The target is a ubiquitin-like domain-containing protein from Flavobacteriaceae, possibly just one domain of it. The site spans a helix, neighbouring strands and nearby loops.

Target sequence: MADVTVNFKHPTDGRVISVTLDDSMTGQEVIGELIANEFVPASSEGYNIAIKGGRQLTNGKTLLENEVKDNDTIRVIPATDAGNITF

The binder is a nanobody, which starts as: QVQLQESGGGLVQAGGSLRLSCAVSGSISSAQSMDWYRQAPGKQRELVASLMSLGMIAYADSVKGRFTITRDNAKNTVYLQMNSLKPEDTAVYYCHALRRPRDPSLPAEHYWGQGTQVTVSS

In silico complex, binder last:
């Protein structure tokens, strides 16, 4: 297990924090901690995380398994953005 | 019940270093996070550094690489080592703890110290 340092970008206000965390944490655990520390508000719809300019992470896999690298910028994405396409 | 007490502030020349301490009393040892915030005159209070649960450590982009947050569990004390200080680091620095009750329907609890002044002269 090893540390990785990434930049989380807030979904609406553009705030960026640099976070060092264990690369054995899952995407879901990371999202849970961002909510618990009030970086983002709790959401019944949840969040996804994605590398800026790249793919969405699989929440059930570790950061290592998702191939997260040092200094990656990770966007936090409200799941409700995908749900606003109703006609 | 829970008290946070900062020390170590003062006047220092640009390029210098200071170490802030936050002595913790009460039951805060199970806090969700232990954090440092700062507030410059006329500005909003901003996060500087955070020791989050699960080993996560966060820094504001403006202090990354210069500041280090650590914790000594034996002394129940949180530190902020501030290196390569700049005049724009001048602020009152606050220790903060976030505690989440076991019942997840209850709101998070916020605890603040009194603050310690850091002044960086050019």
């Amino acid at each position: 297990m090893a540390d990785v340092t990434v930049n989380f970008k807030h979904p609406t206000d553009g705030r960026v924090i640099s976070v060092t965390l264990d690369d054995s944490m899952t995407g879901q655990e990371v999202i849970g901690e961002l909510i618990a520390n009030e970086f983002v508000p709790a959401s019944s719809e949840g969040y996804n995380i994605a590398i800026k300019g790249g793919r969405q992470l699989t929440n059930g896999k570790t950061l290592l398994e998702n191939e997260v690298k040092d200094n990656d910028t990770i966007r936090v994405i409200p799941a409700t953005d995908a749900g606003n396409i109703t006609f | 019940q829970v008290q946070l007490q900062e020390s170590g502030g003062g006047l220092v020349q640009a390029g210098g270093s200071l170490r802030l301490s936050c002595a913790v009393s009460g039951s805060i040892s199970s806090a969700q996070s232990m954090d440092w915030y700062r507030q410059a005159p006329g500005k909003q209070r901003e996060l500087v550094a955070s020791l989050m649960s699960l080993g996560m450590i966060a820094y504001a982009d403006s202090v990354k690489g210069r500041f280090t947050i650590t914790r000594d569990n034996a002394k129940n004390t949180v530190y902020l080592q501030m290196n390569s200080l700049k005049p724009e680091d001048t602020a009152v620095y606050y220790c903060h703890a976030l505690r989440r009750p076991r019942d997840p329907s209850l709101p998070a609890e916020h605890y603040w110290g009194q603050g310690t002044q850091v002044t960086v002269s050019s």

Numbering runs sequentially along each chain, with no antibody scheme. All structures and verdicts on binding here are computed, and none has been tested by experiment.

Initially, the nanobody's CDR2 loop lies along target Ser18 to Thr20 and reaches target Met25 and Glu33, while CDR1 and CDR3 meet the end of the target helix. Each variant is compared with the parent, the best design so far, and every swap is in the binder.

## Variant 1

Problem: What does swapping leucine 54 to arginine in CDR2 do?

Solution: Predicted affinity increases, and this variant becomes the parent. Leucine packs against target Met25 and Glu33. Arginine keeps that packing and adds salt bridges to target Glu29 and Glu33, so its long chain and positive tip seem well suited to this acidic helix face.

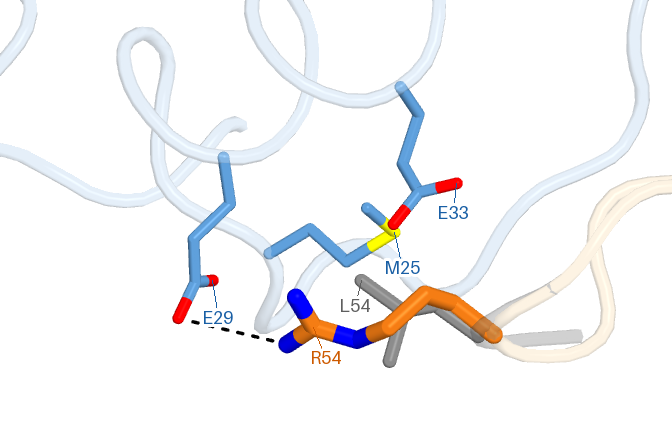
Leucine 54 to arginine, with the old side chain gray, the new one orange and target Met25, Glu29 and Glu33 blue. Dashes in these pictures mark polar contacts in a single prediction; the text goes by what most predictions agree on, which may be fewer bonds.

## Variant 2

Problem: How does isoleucine 57 to arginine, also in CDR2, fare?

Solution: It scores below the parent in the prediction. Both residues hydrogen-bond to target Thr20, backbone to backbone. Arginine gains nothing here, but the contacts do not explain the drop.

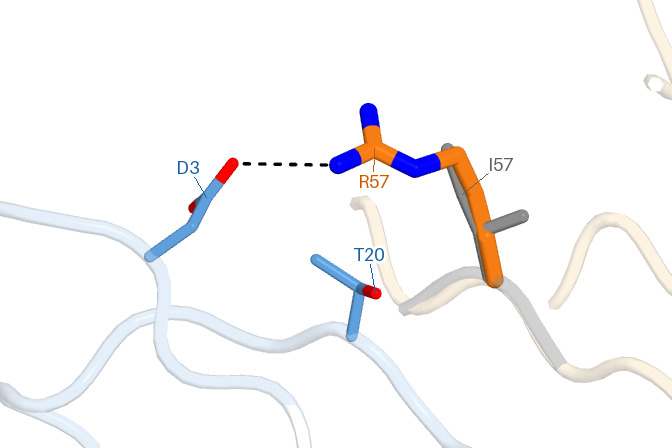
Isoleucine 57 to arginine, near target Asp3 and Thr20.

## Variant 3

Problem: What happens when CDR2 methionine 52 changes to tryptophan?

Solution: Predicted affinity is about the same, so the parent stays. Methionine rests on target Asn37, and the larger ring also reaches target Val19 and Glu33. However, binder Arg54 loses target Met25 and Glu29, and binder Ser53 loses its hydrogen bond to target Glu33. Gains and losses may cancel.

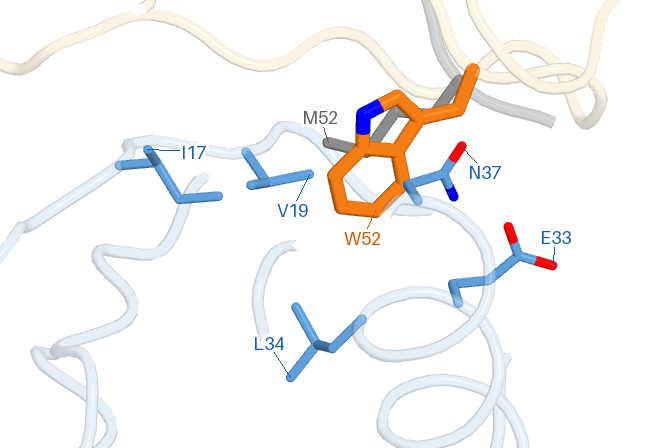
Methionine 52 to tryptophan, with target Ile17, Val19, Glu33, Leu34 and Asn37.

## Variant 4

Problem: What is the effect of alanine 58 to valine in CDR2?

Solution: The swap is expected to hurt and is dropped. Alanine only grazes the target strand, whereas valine packs against target Ile17 and Val19, and binder Leu98 loses touch with target Glu38. The new hydrophobic contact looks reasonable, so the cause of the setback is unclear.

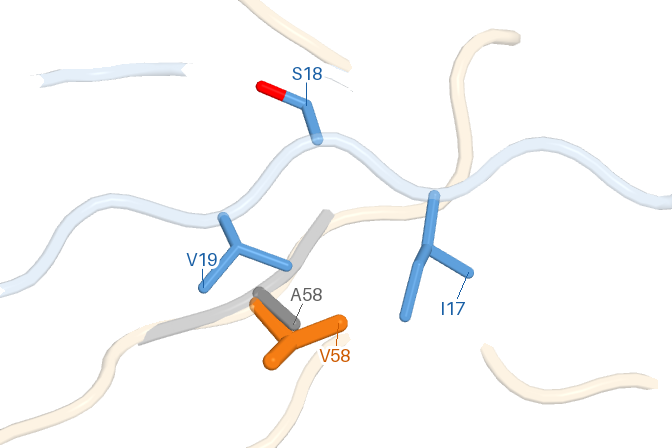
Alanine 58 to valine, beside target Ile17, Ser18 and Val19.

## Variant 5

Problem: How do arginine 54 to leucine and glycine 55 to threonine work together in CDR2?

Solution: The pair comes out far behind in the prediction. The salt bridges vanish, and Leu54 finds no lasting contact. Thr55, like glycine, only skims the target, and binder Ser53 loses its bond to target Glu33. Removing arginine probably contributes, but threonine's share cannot be separated.

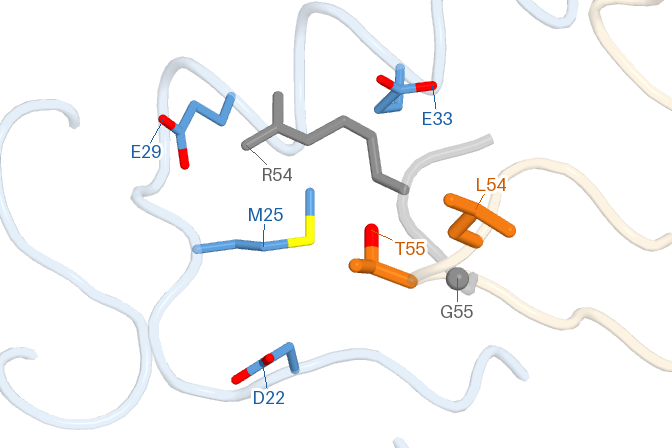
Arginine 54 to leucine and glycine 55 to threonine, with target Asp22, Met25, Glu29 and Glu33.

## Variant 6

Problem: What about arginine 54 to glycine?

Solution: Predicted affinity decreases sharply. Glycine forms no salt bridges and hardly reaches target Met25 or Glu33, while binder Met56 slips off target Leu21. A new hydrogen bond from binder Ser53 to target Asn37 apparently cannot replace the lost charge and packing.

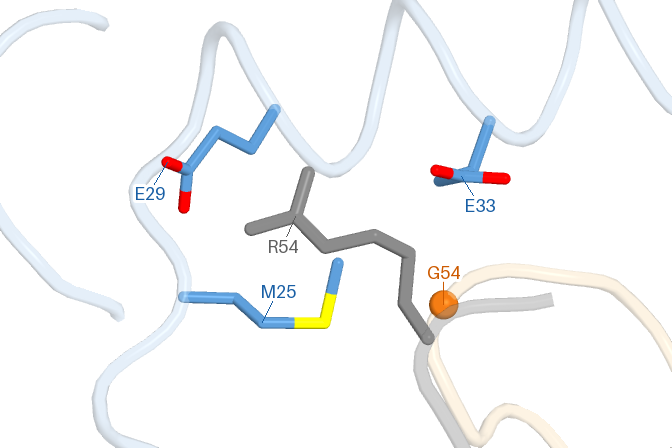
Arginine 54 to glycine, facing target Met25, Glu29 and Glu33.

## Variant 7

Problem: What follows from isoleucine 57 to phenylalanine plus arginine 100 to tyrosine in CDR3?

Solution: The variant scores far below the parent, and its modelled placement is too uncertain to read contacts from. In the parent, Ile57 pairs with target Thr20. Binder Arg100 packs on target Ala36, hydrogen-bonds to the backbone of target Ile35 and Ala36, and forms a salt bridge with target Glu38. Tyrosine lacks that charge, but either swap could be responsible.

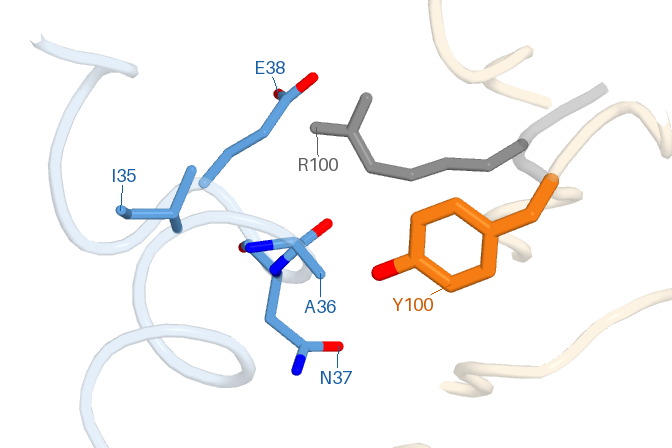
Arginine 100 to tyrosine, laid onto the parent's pose beside target Ile35, Ala36, Asn37 and Glu38.

## Variant 8

Problem: How does the interface respond to methionine 56 to aspartate in CDR2?

Solution: This is expected to hurt greatly, and no reliable pose emerges. Methionine nestles among target Val19, Leu21, Met25 and Glu33. Aspartate would put a short, negative side chain into a largely greasy patch with an acidic rim, a likely mismatch.

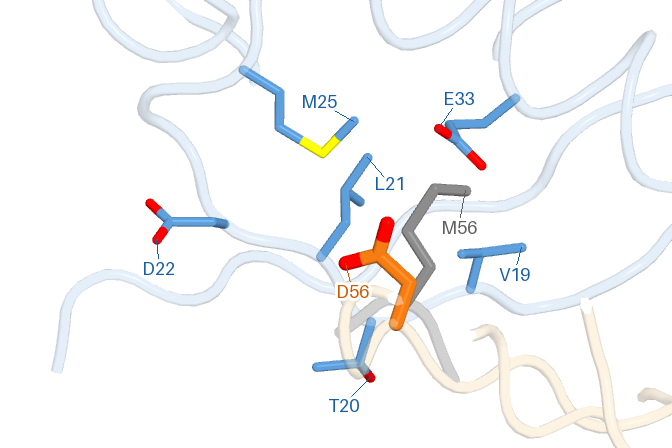
Methionine 56 to aspartate, laid onto the parent's pose among target Val19, Thr20, Leu21, Asp22, Met25 and Glu33.

## Variant 9

Problem: What does arginine 100 to glutamate do?

Solution: Predicted affinity decreases steeply. The backbone hydrogen bonds and the salt bridge to target Glu38 disappear, leaving only a faint touch on target Ala36. A helix end exposes carbonyl oxygens that welcome a positive hydrogen-bond donor, which probably explains why glutamate fits poorly.

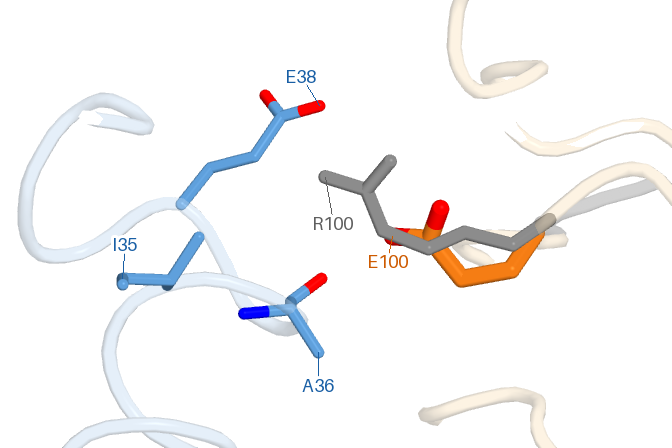
Arginine 100 to glutamate, with target Ile35, Ala36 and Glu38.

## Variant 10

Problem: What if methionine 52 to tryptophan and alanine 58 to valine come together?

Solution: The pair comes out ahead in the prediction and becomes the parent. Trp52 extends from target Asn37 to Ile17, Glu33 and Leu34, while Val58 packs on target Val19. The cost includes hydrogen bonds from binder Ser53 to target Glu33 and from binder Tyr59 to target Ser18. Neither swap helps alone, so they seem to cooperate, perhaps in covering the hydrophobic surface between strand and helix.

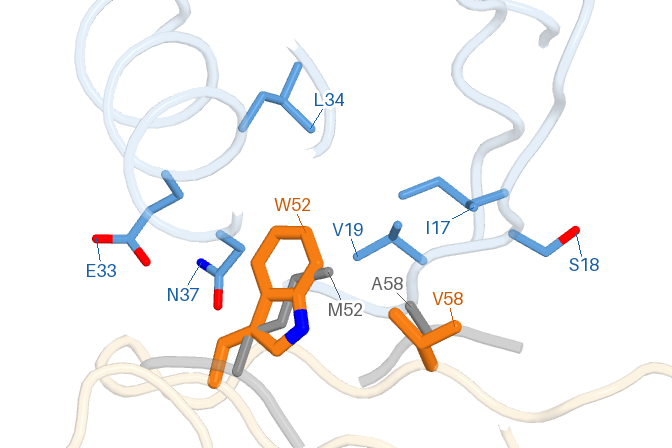
Methionine 52 to tryptophan and alanine 58 to valine, with target Ile17, Ser18, Val19, Glu33, Leu34 and Asn37.

## Variant 11

Problem: How does arginine 54 to asparagine compare?

Solution: Predicted affinity decreases. Asparagine still packs on target Glu33 but gives up target Met25 and the salt bridge to target Glu29. Binder Tyr59 regains its backbone bond to target Ser18, yet a short, neutral residue at 54 appears to cost more than that returns.

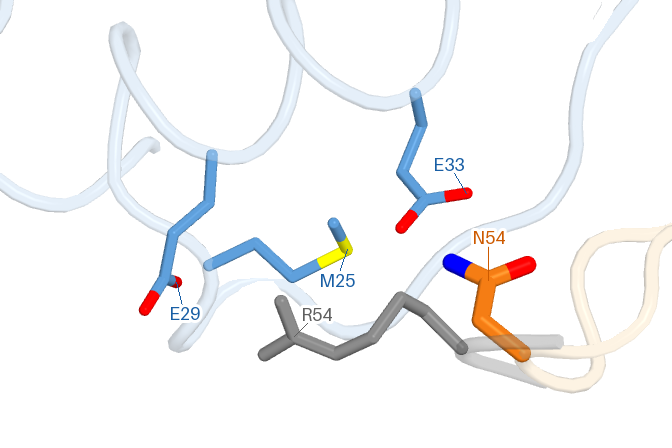
Arginine 54 to asparagine, facing target Met25, Glu29 and Glu33.

## Variant 12

Problem: What comes of serine 53 to glycine in CDR2 with leucine 98 to lysine in CDR3?

Solution: Together they are expected to hurt badly. Where serine only brushes target Glu33, glycine bonds to it through its backbone. Lys98 trades leucine's packing on target Asn37 for a salt bridge to target Glu38. Meanwhile, binder Gln32 loses contacts with target Glu33 and Asn37, and binder Arg54 leaves target Met25. Neither swap is isolated, but a new salt bridge clearly guarantees nothing.

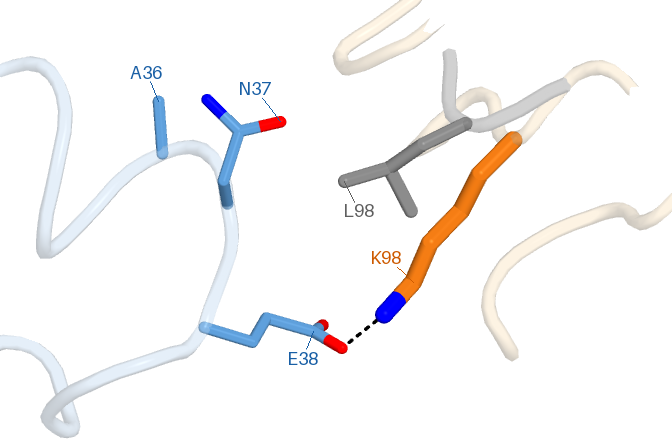
Leucine 98 to lysine, near target Ala36, Asn37 and Glu38.

## Variant 13

Problem: How does serine 33 to histidine in CDR1 turn out?

Solution: It falls far behind in the prediction. Serine scarcely meets target Asn37, whereas histidine packs against it and forms a hydrogen bond. However, binder Gln32 loses its hold on target Glu33, Ala36 and Asn37. The ring may displace a more valuable neighbour.

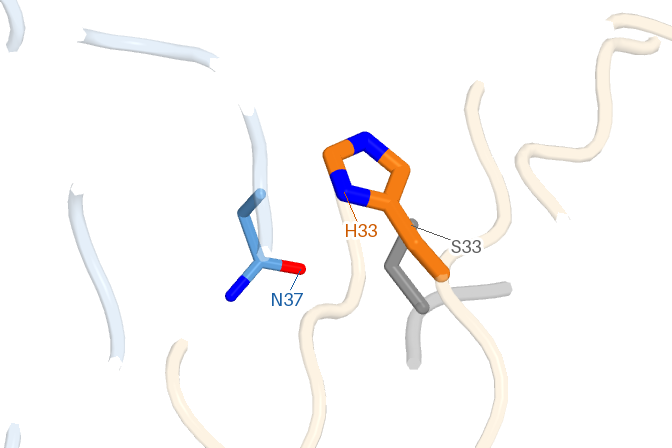
Serine 33 to histidine, beside target Asn37.

## Variant 14

Problem: What does serine 53 to aspartate change?

Solution: Predicted affinity holds roughly steady, and the parent is kept. Aspartate places a negative charge near target Glu33, which serine only brushes. Binder Val58 gains target Ile17, and binder Arg100 engages target Glu38 as binder His110 lets go. These shifts may offset any repulsion.

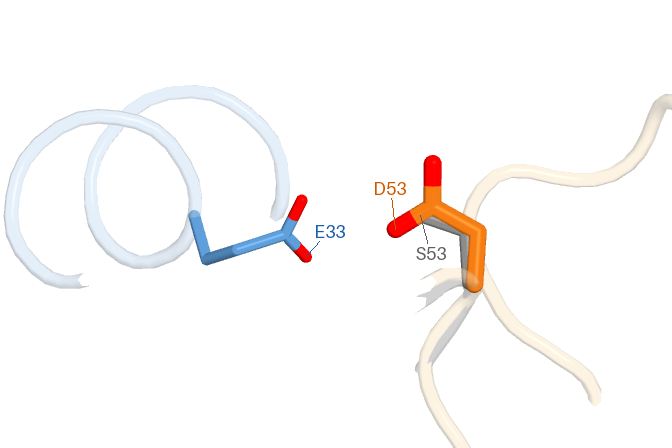
Serine 53 to aspartate, beside target Glu33.

## Variant 15

Problem: What about alanine 31 to isoleucine in CDR1 with serine 53 to glycine?

Solution: The pair scores level with the parent in the prediction and is not kept. Position 31 has no stable target contact either way, and position 53 stays peripheral. Gains elsewhere, including binder Tyr59 bonding to target Ser18, bring no clear benefit. Glycine's tolerance here hints that lysine is the costlier swap in variant 12.

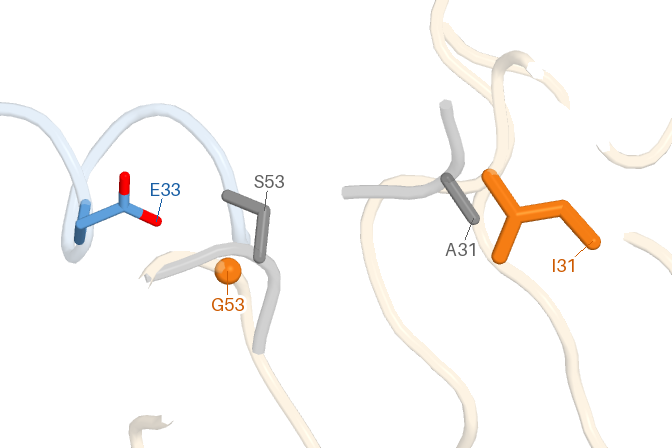
Alanine 31 to isoleucine and serine 53 to glycine, with target Glu33.

## Variant 16

Problem: What results from tryptophan 52 to methionine with arginine 54 to leucine?

Solution: Predicted affinity decreases greatly. Met52 reaches target Phe39 but gives up target Ile17 and Leu34. Leu54 keeps target Glu33 while losing target Met25 and the Glu29 salt bridge. Each reversal scores lower in an earlier comparison (variant 4 against 10, and the start against variant 1), so both probably contribute.

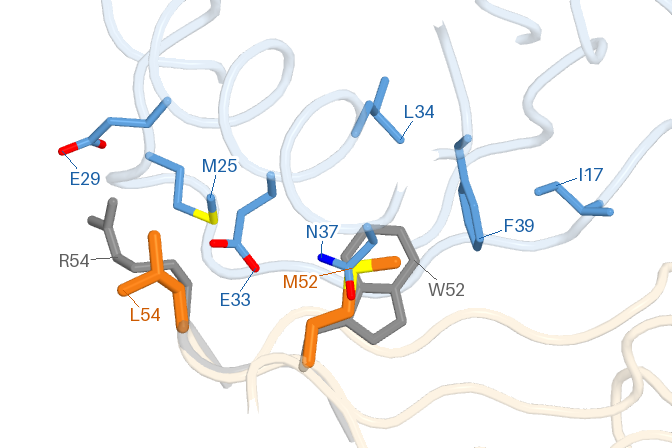
Tryptophan 52 to methionine and arginine 54 to leucine, with target Ile17, Met25, Glu29, Glu33, Leu34, Asn37 and Phe39.

## Variant 17

Problem: How does tyrosine 59 to valine, at the end of CDR2, fare?

Solution: It is expected to help and becomes the parent. Tyrosine by now only skims target Ser18, and valine restores the backbone hydrogen bond. Binder Val58 gains target Ile17, while binder Gln32 and Ser53 bond to target Asn37 and Glu33, respectively. Valine favors extended backbones, which may steady the strand pairing.

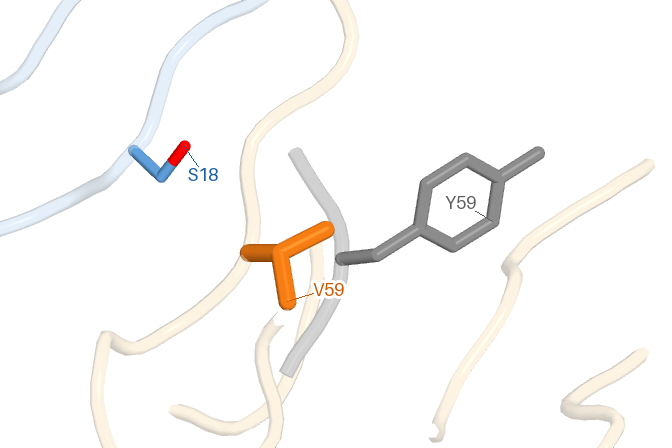
Tyrosine 59 to valine, beside target Ser18.

## Variant 18

Problem: What does isoleucine 57 to arginine do in this parent?

Solution: Predicted affinity is essentially unchanged, so isoleucine stays. The backbone bond to target Thr20 persists, and arginine adds packing on that residue. The same swap scores lower in variant 2, so its effect seems to depend on its surroundings.

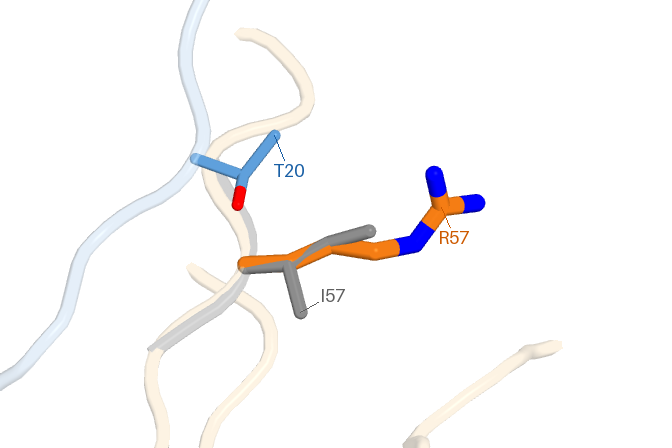
Isoleucine 57 to arginine, beside target Thr20.

## What the predictions favor

The best design is variant 17, carrying Trp52, Arg54, Val58 and Val59. It scores far above the start in the prediction, with a confidently modelled interface.

Final sequence: QVQLQESGGGLVQAGGSLRLSCAVSGSISSAQSMDWYRQAPGKQRELVASLWSRGMIVVADSVKGRFTITRDNAKNTVYLQMNSLKPEDTAVYYCHALRRPRDPSLPAEHYWGQGTQVTVSS

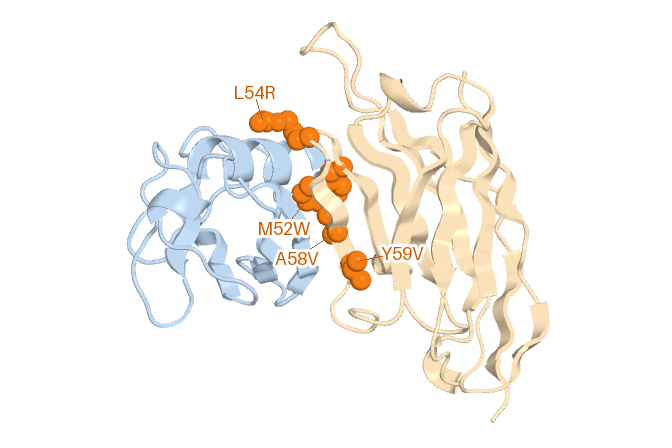
The final complex, with the target pale blue, the binder pale orange and the side chains that differ from the start as orange spheres.

The predictions favor a hydrophobic centre flanked by positive charges. Binder Met56 covers target Val19, Leu21 and Met25, while the large Trp52 and compact Val58 work as a pair over target Ile17, Val19 and Leu34. Long, positive side chains suit both flanks: binder Arg54 at target Glu29 and Glu33, and binder Arg100 at target Ala36 and Glu38.

Along the strand, binder positions 57 and 59 pair with target Thr20 and Ser18 through the backbone, with valine preferred to tyrosine at 59. At the helix, the models favor leaving binder Gln32 its contacts, with a small residue at 33 and, less certainly, leucine at 98. Binder position 53 appears tolerant.

The predictions argue against acidic residues at binder positions 56 and 100, short or uncharged ones at 54, and any new contact that costs its neighbours theirs.